Mutations in a nanobody modelled against the dTTP/UTP pyrophosphatase of Nitrosomonas europaea

The starting design is a 113-residue nanobody that meets the Nitrosomonas europaea dTTP/UTP pyrophosphatase with all three CDR loops and part of its framework. All structures and binding effects described here are computed, not measured. Residues are numbered sequentially along each chain, without an antibody numbering scheme.

Target: MITPAGNCIYLASRSARRRDLLKQIGIRHNILLMREALSRPADVDETPLPEESPADYVYRITHTKSEAGWLRLKQRGLPLLPVLAADTTVVLDGRILGKPQDIGHAEEMLHALSGQEHQVYTAVGLTFQGQTRLRLSTTTVRFRDISPREIQAYIASGEPHDKAGAYAIQGKAAAFIINIDGSYSGVVGLPLFETSQLLEETGISVF

Starting design: QVQLVESGGGLVQPGRSLRLSCAASGYTFSKDTMAWYRQAPGKQRELVASISSRGRTNYADSVKGRFTISRDNGKNTVYLQMNSLKPEDTAVYYCNVLLMRYWGQGTQVTVSS

A model of the two together, with the target as the first chain:
Amino acid sequence: MITPAGNCIYLASRSARRRDLLKQIGIRHNILLMREALSRPADVDETPLPEESPADYVYRITHTKSEAGWLRLKQRGLPLLPVLAADTTVVLDGRILGKPQDIGHAEEMLHALSGQEHQVYTAVGLTFQGQTRLRLSTTTVRFRDISPREIQAYIASGEPHDKAGAYAIQGKAAAFIINIDGSYSGVVGLPLFETSQLLEETGISVF
Amino acid sequence: QVQLVESGGGLVQPGRSLRLSCAASGYTFSKDTMAWYRQAPGKQRELVASISSRGRTNYADSVKGRFTISRDNGKNTVYLQMNSLKPEDTAVYYCNVLLMRYWGQGTQVTVSS
């Protein structure tokens, strides 16, 4: 096994929460910005396929992001360090909830999640030397009943913006959560246990 | 083609009751949360009541205790029983399949003496 020089990786994500989680376990990293749909097609199409299971969806997107990041390193002539990518989705009764398209969509998501259990799937992938390895984290989250007034107040906070399922467990939405069964860091957006396993396989240790 | 058709609106005096119905065609909502929204002139659309696929209900504070949402999955229909109506309940009422973003055309409820 060839270990990466300097025990450093690229994080192929714009998520501040994923960056903070890597810092939490002491993993050195550079942010690898992926091409967005500016003047050219985006590097990754995140549209769910018909009849695609949530697990298959997050695996596919994560795999695609991780490999696209590796190709981007080569195209830019950057150091060929491992590329870490992740994708998070909220699942209610088998239905994938993406990021809200607007305030009204966020309201609908929160009303649907209110008083119910849902799942949060986060896949993490690591691409190094042409090989991509994936892990999946699945967590069950239970919401209390949330009144329409509370939902409006939460939306007004801005916290639902750009979050799968219109909420962030690290913020005020923690007050909606009765219980989780699974990985807290997985719900935040980067499952640290699975991430550490992938990194160990390349010779990068948390300890 | 998905259609949601609301019915049961009308003009009523304060203190009276109305029952709204919303029937869906082209889509079966047995696994969805259904909601009633209302929009008064010059105001933003607001959620009035919701009912999950498992029957859990939620209500706006302004209607709690007066309105009851229910569903009949066999008829692909959701209902809103509105008791003790007040002038403030005057609005167009819409049903909605949450997350699928299917909306009906609305039914007018006017509470006036």

CDR3 lies against a target helix. There, binder Leu98 packs against Glu108, His111 and Ala112, with binder Leu99 and Arg101 bound alongside. In CDR1, Tyr27 hydrogen-bonds to target Arg95 and Asp32 forms a salt bridge with it. In CDR2, Arg54 hydrogen-bonds to target Gln116, while Arg56 and Asn58 bond to the backbones of target Gly115 and Ile146, respectively. Framework Leu47 rests on target His111 and Pro148, and Asp61 pairs with target Arg149. Each variant is made from, and compared with, the best design so far, called the reference. Mutations always refer to the binder.

Arg101Lys weakens the modelled interaction. The arginine forms salt bridges with target Asp102 and Glu108, hydrogen-bonds to target Gln101 and packs against His105. The lysine variant cannot be placed reliably, so its contacts are unknown. Since the charge is kept, the loss suggests a need for arginine's broad guanidinium group, which can engage several partners at once.

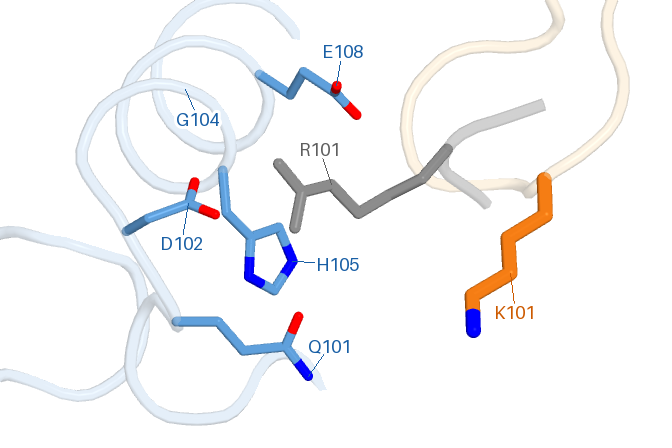
Arg101Lys near target Gln101, Asp102, His105 and Glu108, with the old side chain gray, the new one orange and target residues blue. In every panel, a dashed line is a polar contact in that particular model; the description keeps to bonds found in a majority of the models.

With Arg101Phe, the modelled interaction becomes much weaker, and no dependable pose emerges. A phenyl ring might pack against target His105, but it offers neither charge nor hydrogen-bond donors to the neighbouring acids.

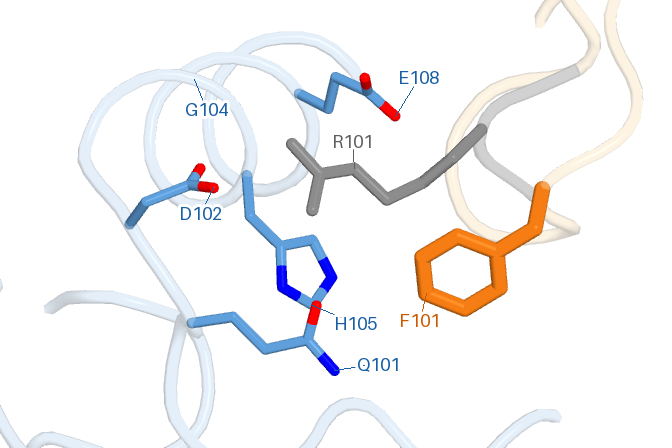
Arg101Phe beside target Gln101, Asp102, His105 and Glu108.

Combining Asp32Leu with Arg101Lys makes the modelled interaction far weaker. The pose is uncertain, but leucine cannot reproduce the aspartate's salt bridge to target Arg95. The loss is larger than with Arg101Lys alone, which suggests that this CDR1 charge pair also contributes.

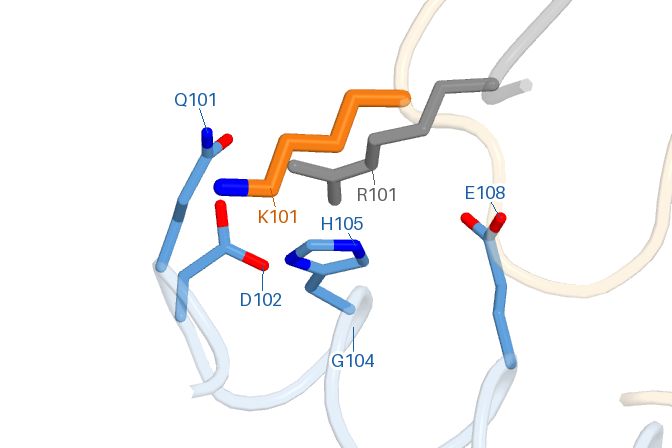
Arg101Lys near target Asp102, His105 and Glu108, with the variant laid onto the earlier design's pose.

Thr33Asp together with Leu99Pro greatly weakens the modelled interaction. In the reference, Thr33 only grazes target Ala112 and Gln116, whereas Leu99 packs against Leu97, Glu108, Met109 and Ala112 and makes a backbone hydrogen bond to Glu108. Proline lacks an amide hydrogen and constrains the loop, and aspartate brings charge near a nonpolar patch. The variant has no reliable pose, and either mutation could be responsible.

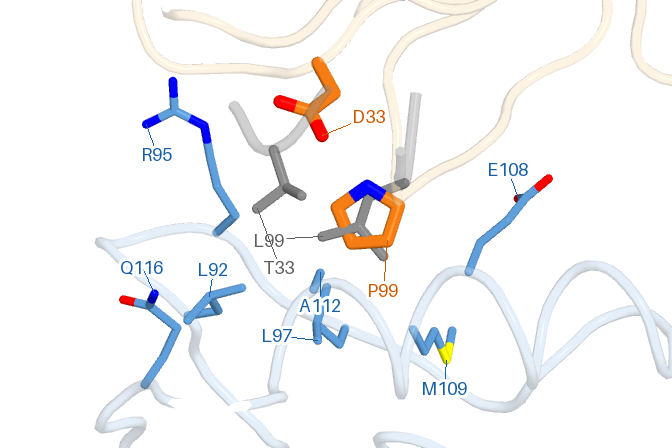
Leu99Pro and Thr33Asp with target Leu97, Glu108, Met109, Ala112 and Gln116.

The pair Asp32Leu and Ser52Val also leaves the modelled interaction much weaker, with no trustworthy placement. Leucine again removes the charge facing target Arg95, while valine removes a hydroxyl from a position in slight contact with target Gln116. Their effects cannot be separated.

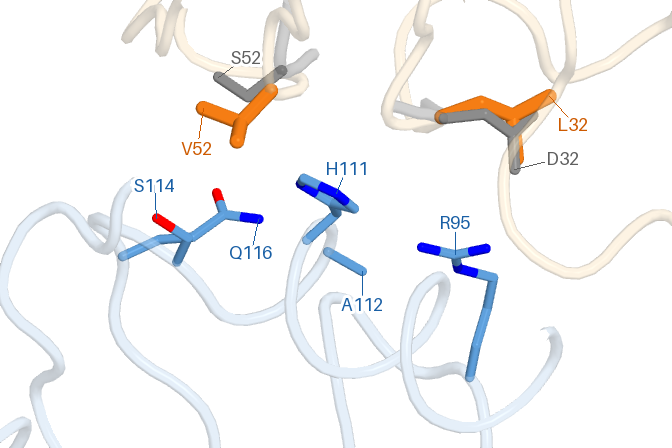
Ser52Val and Asp32Leu near target Arg95, Ala112 and Gln116.

Leu99Glu sharply weakens the modelled interaction. The variant's position is unresolved, but the reference suggests a cause: a carboxylate would sit against nonpolar target Leu97 and Met109, close to the like charge of Glu108.

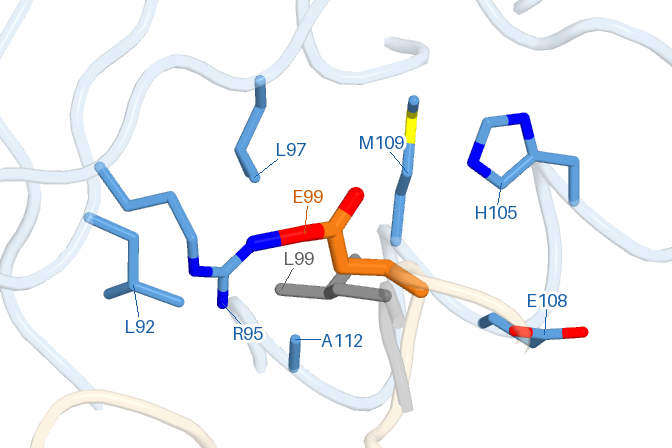
Leu99Glu among target Leu97, Glu108, Met109 and Ala112.

When Ser53Asn accompanies Arg101Thr, the modelled interaction is far weaker and the pose is uncertain. Ser53 makes only glancing contact with target Asp93 and Gln116. A short, neutral threonine cannot replace the salt bridges of Arg101, making it the likelier cause, although neither mutation is tested alone.

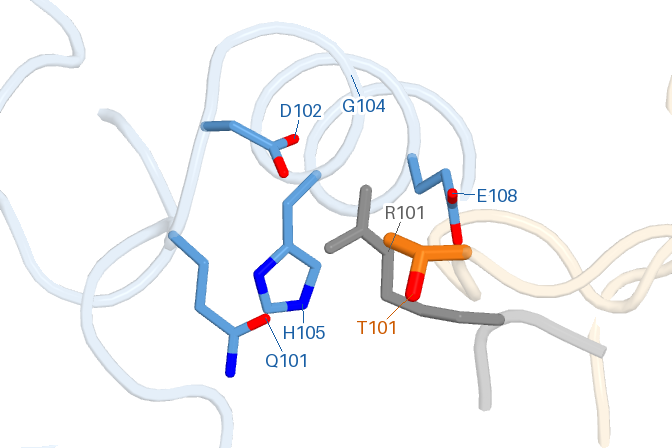
Arg101Thr near target Asp102, His105 and Glu108, with the variant superposed on the earlier design's pose.

Arg101Gln produces a much weaker modelled interaction, again without a credible pose. Glutamine can donate hydrogen bonds, but polarity without positive charge appears insufficient between target Asp102 and Glu108.

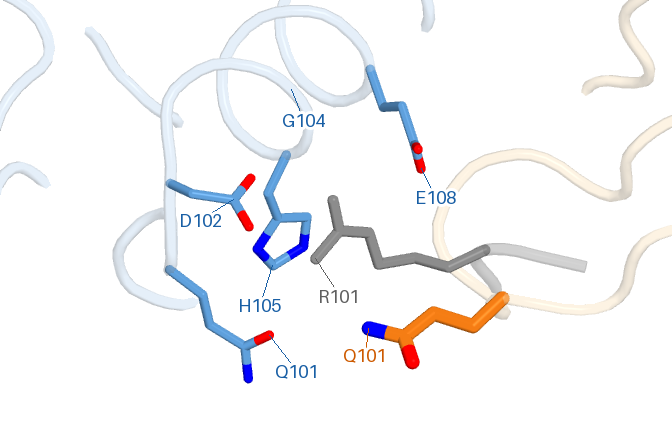
Arg101Gln beside target Gln101, Asp102, His105 and Glu108.

For Arg101Tyr, the modelled interaction is likewise far weaker, and the binder cannot be placed with confidence. A ring and a hydroxyl evidently do not replace the salt bridges. Lysine, the only charged replacement tried, loses least, consistent with a role for both charge and shape.

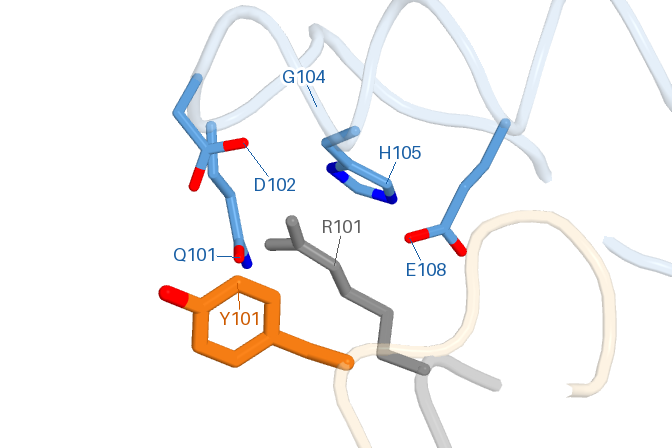
Arg101Tyr near target Asp102, His105 and Glu108, with the variant overlaid on the earlier design's pose.

Ser52Thr strengthens the modelled interaction. Where serine only brushes target Gln116, threonine packs against it, probably because the added methyl group fills a small gap. Valine is similar in size, but its variant also carried Asp32Leu, so whether the hydroxyl matters remains open. Ser52Thr is carried into the new reference.

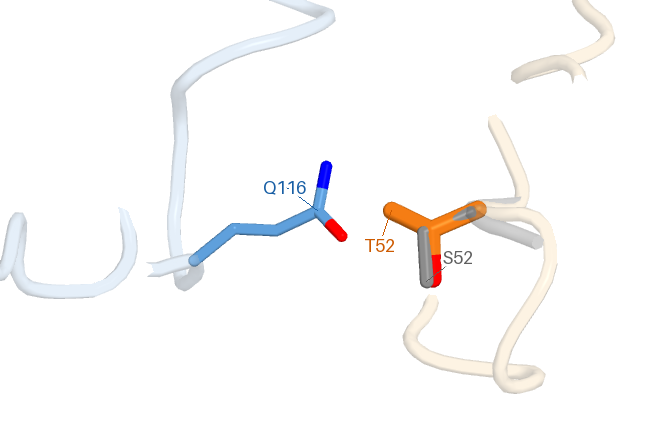
Ser52Thr next to target Gln116.

With Asn96Tyr, the modelled interaction gets much weaker. The asparagine has little contact with target Glu108, and tyrosine both hydrogen-bonds to it and packs against it. However, binder Leu99 loses its packing on target Leu97, and binder Arg101 loses its contacts with target Gln101 and His105. The bulky ring seems to gain local contact at the cost of unseating the rest of CDR3.

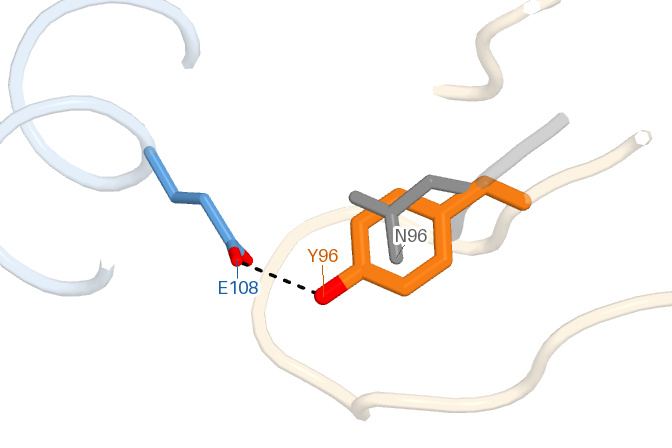
Asn96Tyr next to target Glu108.

Leu99Ala makes the modelled interaction stronger. Alanine gives up packing on target Leu97 and Ala112 but retains it on Glu108 and Met109, and its backbone now hydrogen-bonds to His105 as well as Glu108. In CDR1, Tyr27 and Asp32 gain packing on target Arg95 and Thr28 adds a backbone hydrogen bond to it, although binder Asn58 loses its bond to target Ile146. A smaller side chain may let the binder settle closer while remaining uncharged, unlike glutamate, and keeping the amide hydrogen that proline lacks. This variant becomes the reference.

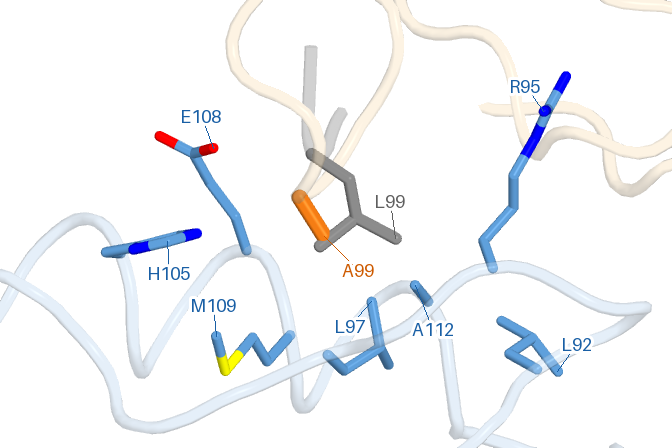
Leu99Ala among target Leu97, His105, Glu108, Met109 and Ala112.

The modelled interaction weakens with Arg54Asn. In the current reference, the arginine only skims target Asp93, and asparagine makes no consistent target contact. Such slight contact explains little, though a longer-range attraction to Asp93 may be lost.

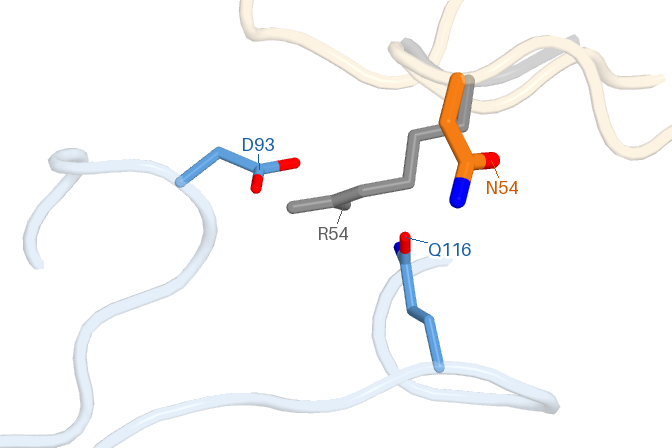
Arg54Asn near target Asp93 and Gln116.

Lys31Arg and Thr33Lys together strengthen the modelled interaction. Both original residues lie at the edge of contact. Lys33 now hydrogen-bonds to the backbones of target His111 and Ser114 and packs on Ala112, plausibly because its long chain reaches carbonyl groups that threonine cannot. Arg31 packs against target Arg95 despite their like charges. CDR3 also adjusts: Asn96 hydrogen-bonds to target Glu108, Ala99 trades packing on Glu108 for Leu97, and Arg101 gains packing on target Gln101 but loses its salt bridge to Glu108. Neither mutation can be credited alone, and both enter the reference.

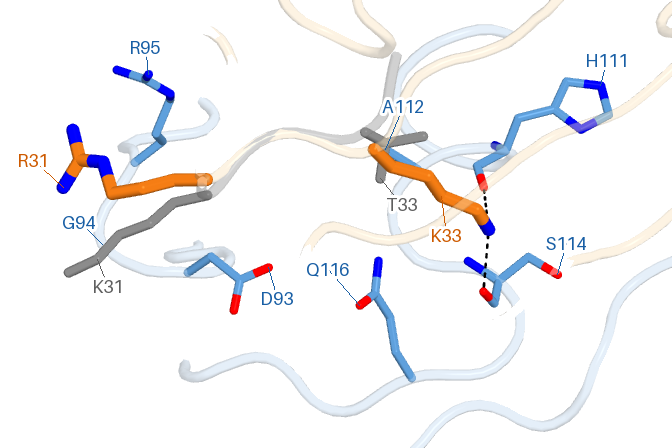
Thr33Lys and Lys31Arg with target Asp93, Arg95, His111, Ala112 and Ser114.

Asp32Lys leaves the modelled interaction far weaker. Lysine packs on target Asp93 and hydrogen-bonds to its backbone, but replaces the salt bridge to target Arg95 with a nearby like charge. Binder Tyr27 and Thr28 also lose their hold on Arg95, and the restored salt bridge from binder Arg101 to target Glu108 does not compensate. As the Asp32Leu variants suggested, the acid probably anchors CDR1.

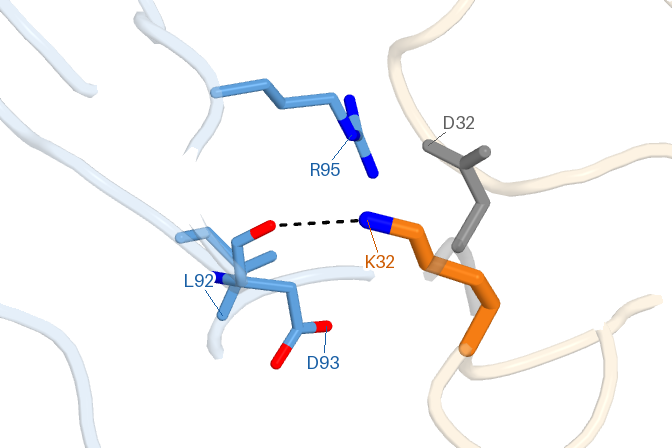
Asp32Lys near target Leu92, Asp93 and Arg95.

The best design carries Lys31Arg, Thr33Lys, Ser52Thr and Leu99Ala. Its modelled interaction is far stronger than that of the starting design, and its interface is predicted with confidence. In this model, binder Arg54 and Arg56 form salt bridges with target Asp93 and Asp145, respectively, and binder Trp103 hydrogen-bonds to target Glu108.

Final design: QVQLVESGGGLVQPGRSLRLSCAASGYTFSRDKMAWYRQAPGKQRELVASITSRGRTNYADSVKGRFTISRDNGKNTVYLQMNSLKPEDTAVYYCNVLAMRYWGQGTQVTVSS

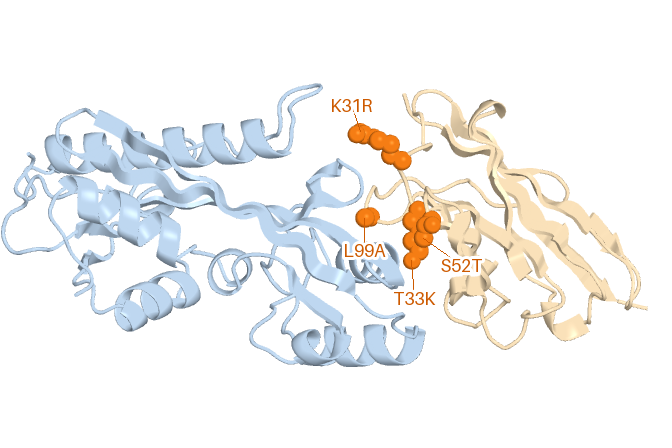
The final complex, with the target pale blue, the binder pale orange and the side chains that differ from the start as orange spheres.

The predictions favor a binder anchored by complementary charges: Arg101 facing target Asp102 and His105, and Asp32, supported by Tyr27, facing target Arg95. Against the target helix, they favor retaining Leu98 and placing a small, nonpolar residue at binder position 99, with its backbone free to hydrogen-bond. Around this core, they favor Thr52 against target Gln116, Arg54 near target Asp93, and Arg31 with Lys33 as a pair. They disfavor replacing Arg101, even with lysine, removing or reversing the charge at position 32, and placing an acid at 99 or a bulky ring at 96. Proline at 99 is also suspect, though tested only in combination. A new local contact appears to help only when the binder stays well seated on target Arg95 and the helix.